Substitutions in a minibinder against bacterial 6-carboxy-5,6,7,8-tetrahydropterin synthase

The target was bacterial 6-carboxy-5,6,7,8-tetrahydropterin synthase.

Target sequence: MVEITKRFGFEAAHLLPRVPEGHKCRRLHGHSFRFKVRVRGEVSPETGWLMDFGEITGIVQPLVTNELDHRYLNDIKGLENPTSEQLAIWLWSRIKPLLPDLCEIEVSETCTSSCIYRGT

Starting binder: LSKKEKIEAFRLFFEQMARETGDEDYQNMANFFADFEKYSDEKFFEFAASFMKHFPDEDFSDFFNSNGYSGFMDDLRRFLRDYRNQ

Modelled complex:
């Protein structure tokens, strides 16, 4: 069994409506979002890989491009309170049906912190 | 008004708010609107429709009427309503 990962990013507008008043994140702003998709499975004896990284990109990038990038996240169903945790859960729900071997979504909160969701 | 002109109107609004308040979030939003010049008309109009649901009309209208964009908000709102009903 091996695990492979692919990173994705987008820019979107958002605010966090449930943080305390006066918190900077309560104001509307643009934000750079980064996340990582992890797939777990067996190496194919025919190819020597788990799967082509291009297949992961082909599944995930249209989701990013069409539904997330340069959107107002708070207007997306399921992202009305778009914390890193809610984004990770949302991404899982959209990606997992198309990528059955998906085992983890990691959303970067800061350069030193992140949220990991594994479907449970 | 064209997409480019609509983008410019919003950019100018947020730049003025940034100057008046000193709040970096307004300049951040001005830059975010400017990015839409690289995107399709559809991408911008979808964002604008979503954005307008959540912002008070009066703040924008006062600015636009005072700065040569009279009727801009009414025209934009009418256009977005028609666009979303297709």
């Amino acid at each position: 069994m091996v695990e492979i990962t692919k990173r994705f990013g987008f820019e979107a507008a958002h605010l966090l409506p449930r943080v305390p008043e006066g918190h900077k994140c309560r104001r509307l702003h643009g934000h750079s979002f980064r996340f990582k998709v992890r797939v777990r499975g067996e190496v194919s004896p025919e190819t020597g890989w788990l799967m082509d990284f291009g297949e992961i990109t082909g599944i995930v990038q249209p989701l990013v491009t069409n539904e997330l990038d340069h959107r107002y996240l708070n207007d997306i169903k399921g992202l009305e309170n778009p914390t890193s945790e809610q984004l990770a859960i949302w991404l899982w729900s959209r990606i997992k049906p198309l990528l059955p071997d998906l085992c983890e979504i990691e959303v970067s909160e800061t350069c030193t912190s992140s949220c990991i969701y594994r479907g449970t | 008004l064209s997409k480019k002109e609509k983008i410019e109107a919003f950019r100018l609004f947020f730049e003025q708010m940034a100057r008046e308040t000193g709040d970096e979030d307004y300049q951040n939003m001005a830059n975010f609107f400017a990015d839409f010049e690289k995107y399709s008309d559809e991408k911008f109009f979808e964002f604008a429709a979503s954005f307008m649901k959540h912002f008070p009309d009066e703040d924008f209208s006062d600015f636009f009427n005072s700065n040569g964009y009279s009727g801009f908000m009414d025209d934009l709102r009418r256009f977005l309503r028609d666009y979303r009903n297709q």

Every structure and binding outcome here was computed, and nothing was measured.

Trial 1 made D35G in the starting binder, and predicted affinity slipped. D35, in the binder's second helix, had hydrogen-bonded to H70 in a target loop and rested against it, whereas glycine only grazed it. New contacts elsewhere, including a salt bridge from binder D25 to target K24, apparently did not compensate. Losing the hold on H70 may have been the cost in this setting, and the starting design stayed as the baseline.

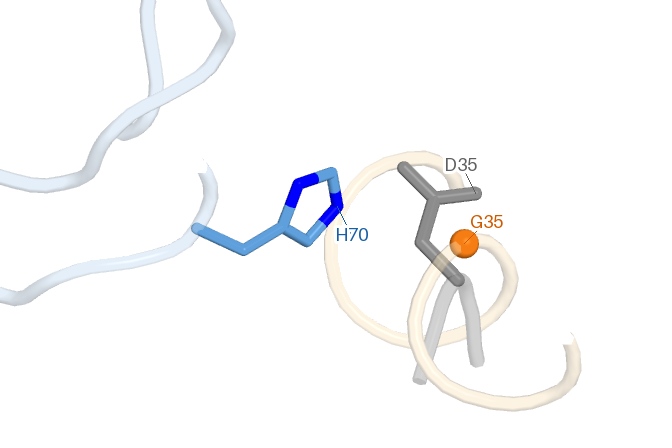
D35G beside target H70, with the old side chain in gray, the new one in orange and target residues in blue. These views use one predicted model apiece and draw its polar contacts as dashes; the text counts only contacts that most of the models share.

In trial 2, K53R appeared to leave the modelled binder no better or worse at binding. Lysine and arginine both reached from the third helix to form a salt bridge with target D75. Both are long and positively charged, which probably made them interchangeable. The baseline kept K53.

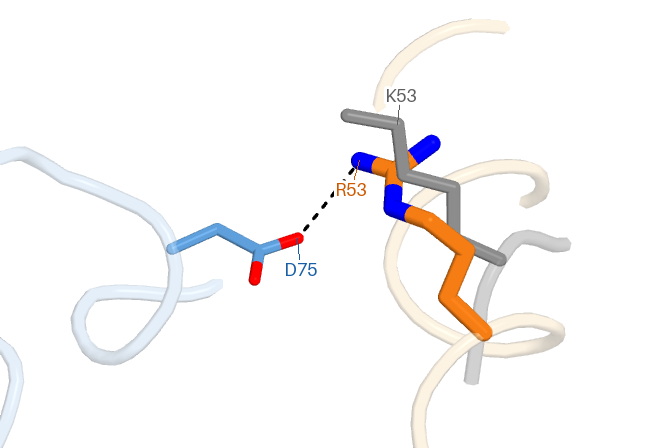
K53R with target D75.

For the F55Y variant in trial 3, the interface was predicted to bind about the same. Either ring, at the end of the binder's third helix, lay against target L28, so the hydroxyl seemed to be tolerated without adding much. Binder D25 picked up a salt bridge to target K24 and binder S50 met target Y72, with no clear benefit. The substitution was not kept.

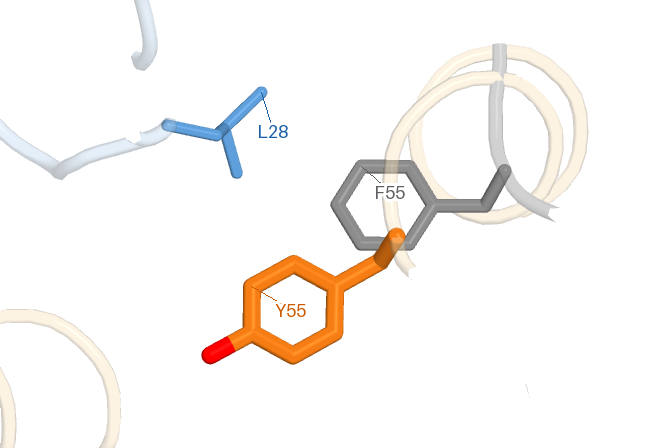
F55Y with target L28.

Given F14Y in trial 4, the binder was expected to bind better. F14, in the first helix, had made no lasting contact with the target, and tyrosine only brushed target L28. Binder Y26 also came to rest against target R27. The hydroxyl may have helped settle the neighboring side chains, though such light contacts explained little. This variant became the baseline.

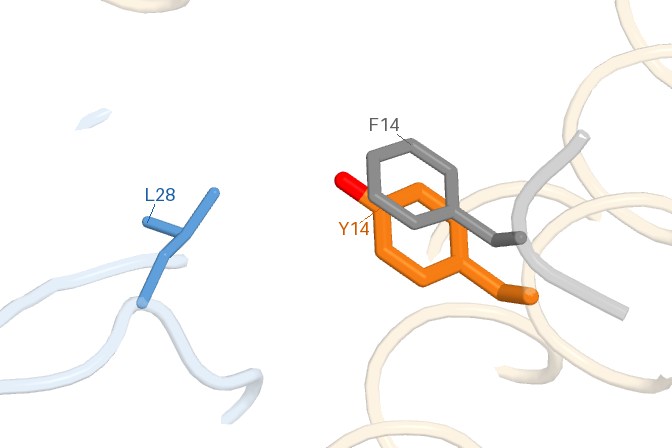
F14Y with target L28.

With F32L, E46W and H54K in trial 5, the predicted complex seemed far more loosely bound, and no reliable binding arrangement emerged. Binder F32, in the second helix, had covered target strand residues E11, A12 and A13 along with H70. In the third helix, E46 had formed a salt bridge with target R71, while H54 had leaned on target Y72 and hydrogen-bonded to D75. Leucine lacks a broad flat face, tryptophan lacks a charge and lysine lacks a ring, so any of the three could have contributed. All were discarded.

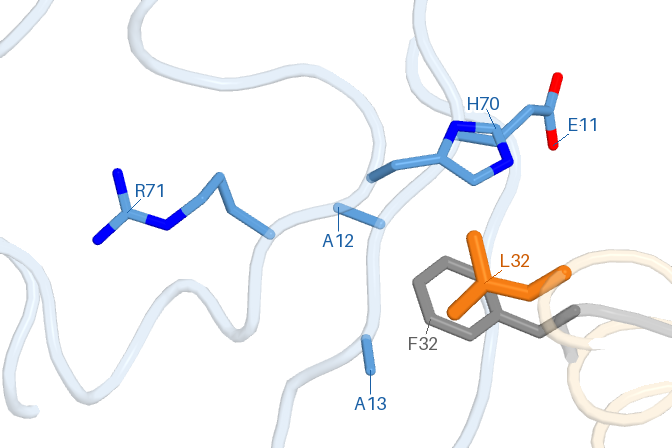
F32L with target E11, A12, A13, H70 and R71.

When N28G and Y39A were made in trial 6, predicted affinity was preserved. Binder position 28 barely reached target G30 with either residue. Y39, in the loop after the second helix, had lain against target D69 and H70 and hydrogen-bonded to both, while alanine kept only a packing contact with H70. Binder K43 traded its hydrogen bond to the D69 backbone for a salt bridge, and binder K53 lost its bridge to D75. The tyrosine's hydrogen bonds therefore looked dispensable, or at least replaceable. The baseline was unchanged.

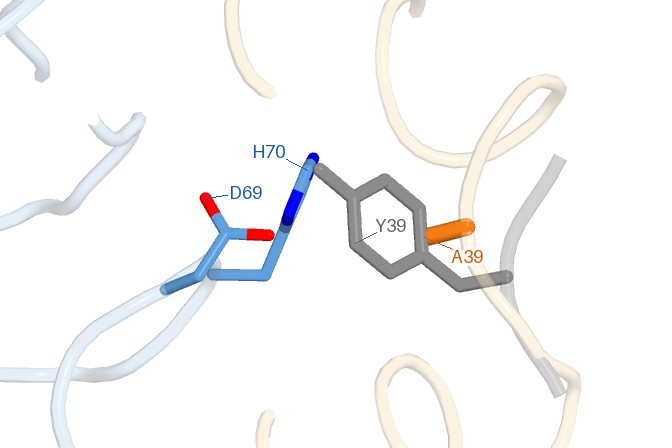
Y39A with target D69 and H70.

In trial 7, M52I left modelled binding about where it was. Neither side chain at this third-helix position stayed in contact with the target, which probably explained why one hydrophobic residue could stand in for another. M52 was retained.

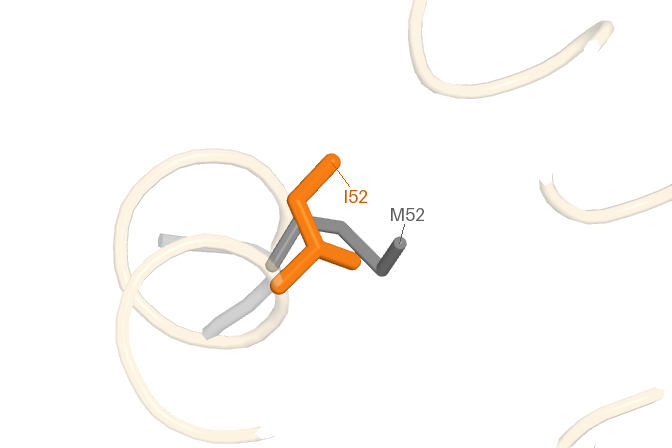
M52I, with no target residue close enough to be drawn.

For the Y39L and F51Y variant in trial 8, the interface was predicted to bind better. Leucine gave up the tyrosine's hydrogen bonds and its contact with target D69 but still nestled against H70. At binder position 51, in the third helix, tyrosine sat on target L28 as phenylalanine had. Nearby, binder D25 gained packing and a salt bridge with target K24, and binder Y26 hydrogen-bonded to target R27, while the bridge from binder K53 to D75 disappeared. A closer fit around target K24 to L28 may have helped, but neither substitution could be credited alone. Both entered the baseline.

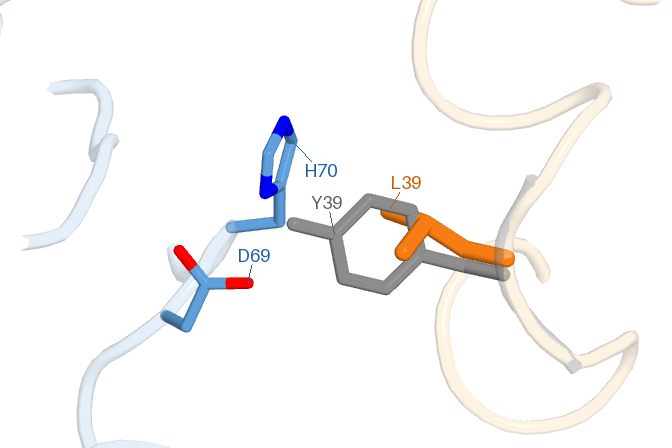
Y39L with target D69 and H70.

Given S50A in trial 9, the binder was expected to bind far worse, and it could not be placed on the target with confidence. S50, in the third helix, had touched target Y72 and hydrogen-bonded to D75. Alanine is similarly small but has no hydroxyl. Losing that bond may have mattered in this particular sequence, but without a trustworthy structure the cause remained uncertain. The baseline kept serine.

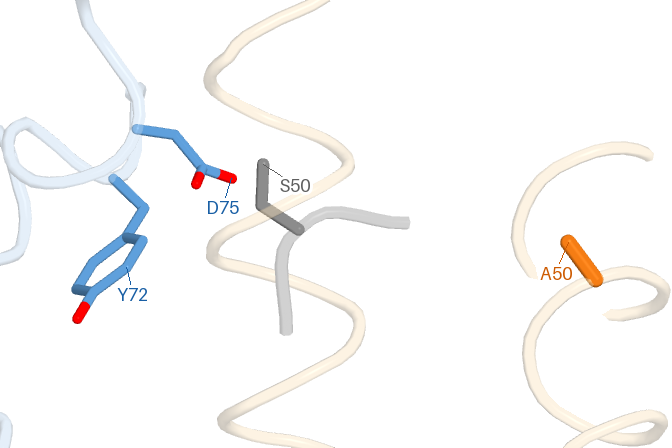
S50A with target Y72 and D75, the variant laid onto the earlier design's pose.

With M29A and L39A in trial 10, the predicted complex seemed much more loosely bound. Binder M29, in the second helix, had spanned target L28 and H29, whereas alanine reached only L28. A39 still touched target H70. The binder shifted on the target, and its D23 and D25 lost their salt bridges to target K24. Since alanine at 39 had been tolerated in trial 6, the shortened methionine was the likelier culprit, although that earlier baseline differed and M29A was never tested alone. Neither substitution was kept.

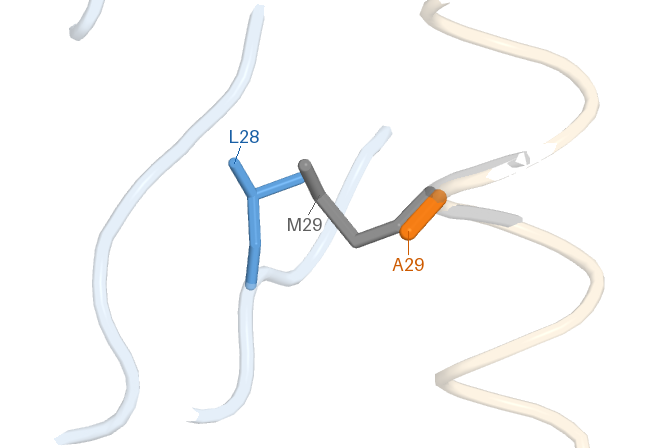
M29A with target L28, the old binder laid onto the new pose.

When F32K and F55V were made in trial 11, predicted affinity fell sharply and no dependable complex was found. Binder F32 had covered target E11 to A13 and H70, and binder F55 had by now been lying against target L15, L28 and Y72. Lysine put a charge where a ring had met partly nonpolar surface, and valine was probably too short to span the other patch. The two effects could not be separated, and the baseline stood.

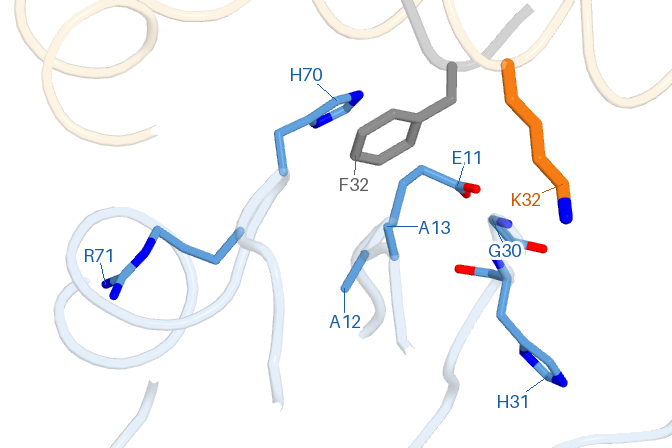
F32K with target E11 to A13, G30, H31, H70 and R71, the variant laid onto the earlier design's pose.

In trial 12, S2T, E46D and D59E appeared to leave the modelled binder no better or worse. Binder positions 2 and 59 had no steady contact with the target before or after. E46 had touched target R71 and formed a salt bridge with it, and the shorter aspartate lost both interactions. That bridge thus seemed to contribute little, as is common for exposed charge pairs. None of these was carried forward.

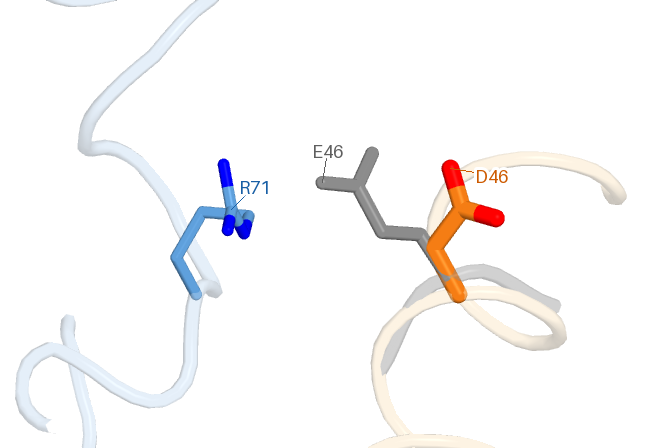
E46D with target R71.

For the K43H, F47M and H54N variant in trial 13, the interface was predicted to bind far worse. All three lay in the binder's third helix. K43 had hydrogen-bonded to the backbone of target T65 and D69, while histidine bonded to that of D69 and H70 and leaned on H70 and R71. Methionine kept F47's contacts with target R71 and Y72 but lost A13. Asparagine still touched Y72 but lost H54's packing and hydrogen bond with target D75. Binder F32 also came off target E11. Poorer coverage of the strand and the release of D75 were plausible causes, with no single substitution isolated. The set was dropped.

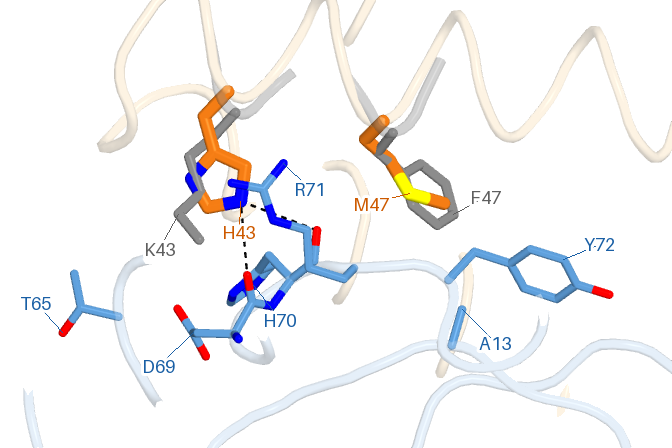
F47M and K43H with target A13, T65, D69, H70, R71 and Y72.

Given F47G, Y51W and F55I in trial 14, the binder was expected to bind much worse, and its placement became unreliable. These rings lined one face of the third helix, with F47 on target A13, R71 and Y72, Y51 on L28, and F55 on L15, L28 and Y72. Glycine removed a side chain and tends to weaken helices, tryptophan added bulk, and isoleucine shortened the reach. Together they probably spoiled the fit of that face. The baseline remained as it was.

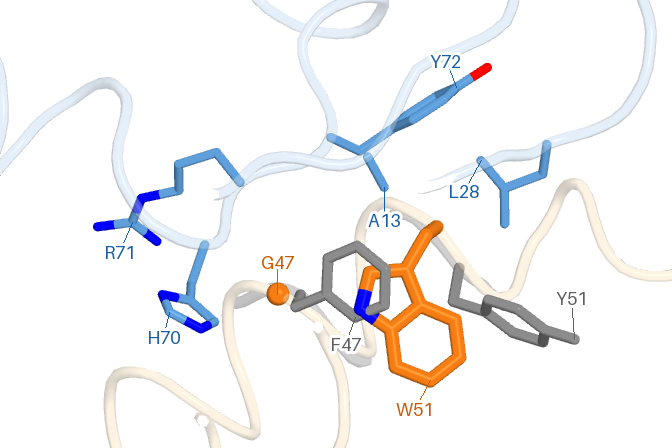
F47G and Y51W with target A13, L28, H70, R71 and Y72.

With D35G, S50A and P56A in trial 15, the predicted complex seemed more tightly bound. Glycine again gave up the hydrogen bond to target H70, and A50 kept its contact with target Y72 but lost the bond to D75. Binder H54 stopped packing against D75, though it still hydrogen-bonded to it. Position 56, in the binder loop after the third helix, stayed clear of the target.

The contacts did not explain the gain. D35G alone had lowered predicted binding on the starting design, and S50A alone had lowered it greatly on this same baseline, so neither hydrogen bond could be called essential. Removing the proline may have let the backbone settle differently, but P56A was never tested by itself. All three went into the baseline.

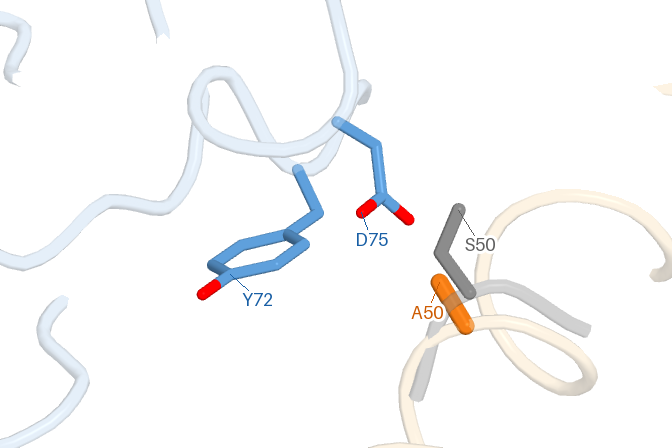
S50A with target Y72 and D75.

When Q16S and E42K were made in trial 16, predicted affinity held steady. These positions, in the binder's first and third helices, made no persistent target contact with either the old or the new residues, which probably explained why even a charge reversal passed unnoticed. They were not kept.

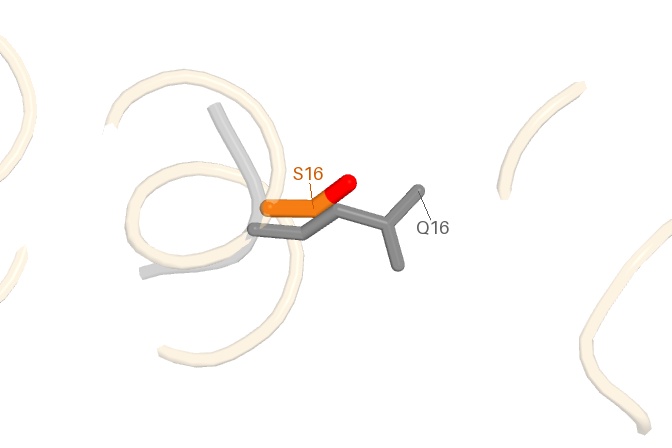
Q16S, with no target residue close enough to be drawn.

The best design overall was the one from trial 15, carrying F14Y, D35G, Y39L, S50A, F51Y and P56A. It was predicted to bind far better than the start, with a confidently modelled interface.

Final binder: LSKKEKIEAFRLFYEQMARETGDEDYQNMANFFAGFEKLSDEKFFEFAAAYMKHFADEDFSDFFNSNGYSGFMDDLRRFLRDYRNQ

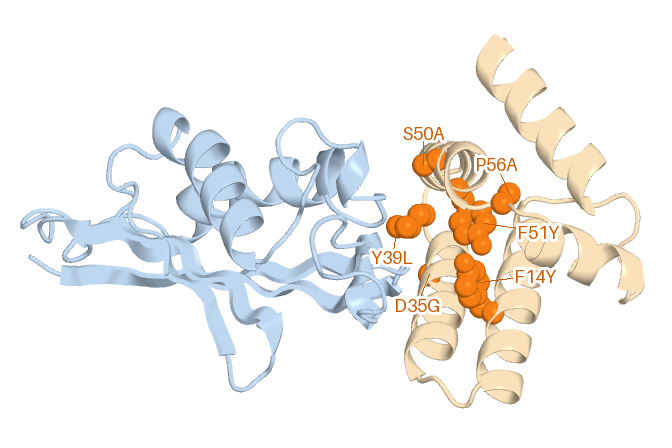
The whole final complex, with the target in pale blue, the binder in pale orange and side chains that differ from the start as orange spheres.

For this target, the predictions favored a broad, largely aromatic binding face. Binder F32 covered target E11 to A13 and H70, F47 met A13, R71 and Y72, and Y51 and F55 lay on L28, with F55 also reaching L15 and Y72. A long nonpolar M29 spanned target L28 and H29, while binder F36 and L39 supported H70. Tyrosine was preferred at binder position 14 and tolerated at 55.

Around that face, the favored design kept K43 bonded to the backbone of target T65 and D69, H54 on target Y72 and D75, and D23, D25 and Y26 around target R27. The salt bridges from binder positions 46 and 53 and the hydrogen bonds from 39 looked optional. Glycine at 35 and alanine at 50 were favored only together and alongside A56. The predictions argued against shrinking M29, replacing the rings at 32, 47, 54 or 55 with nonaromatic side chains, or putting a charge at 32, although each of those warnings came from substitutions made in combination.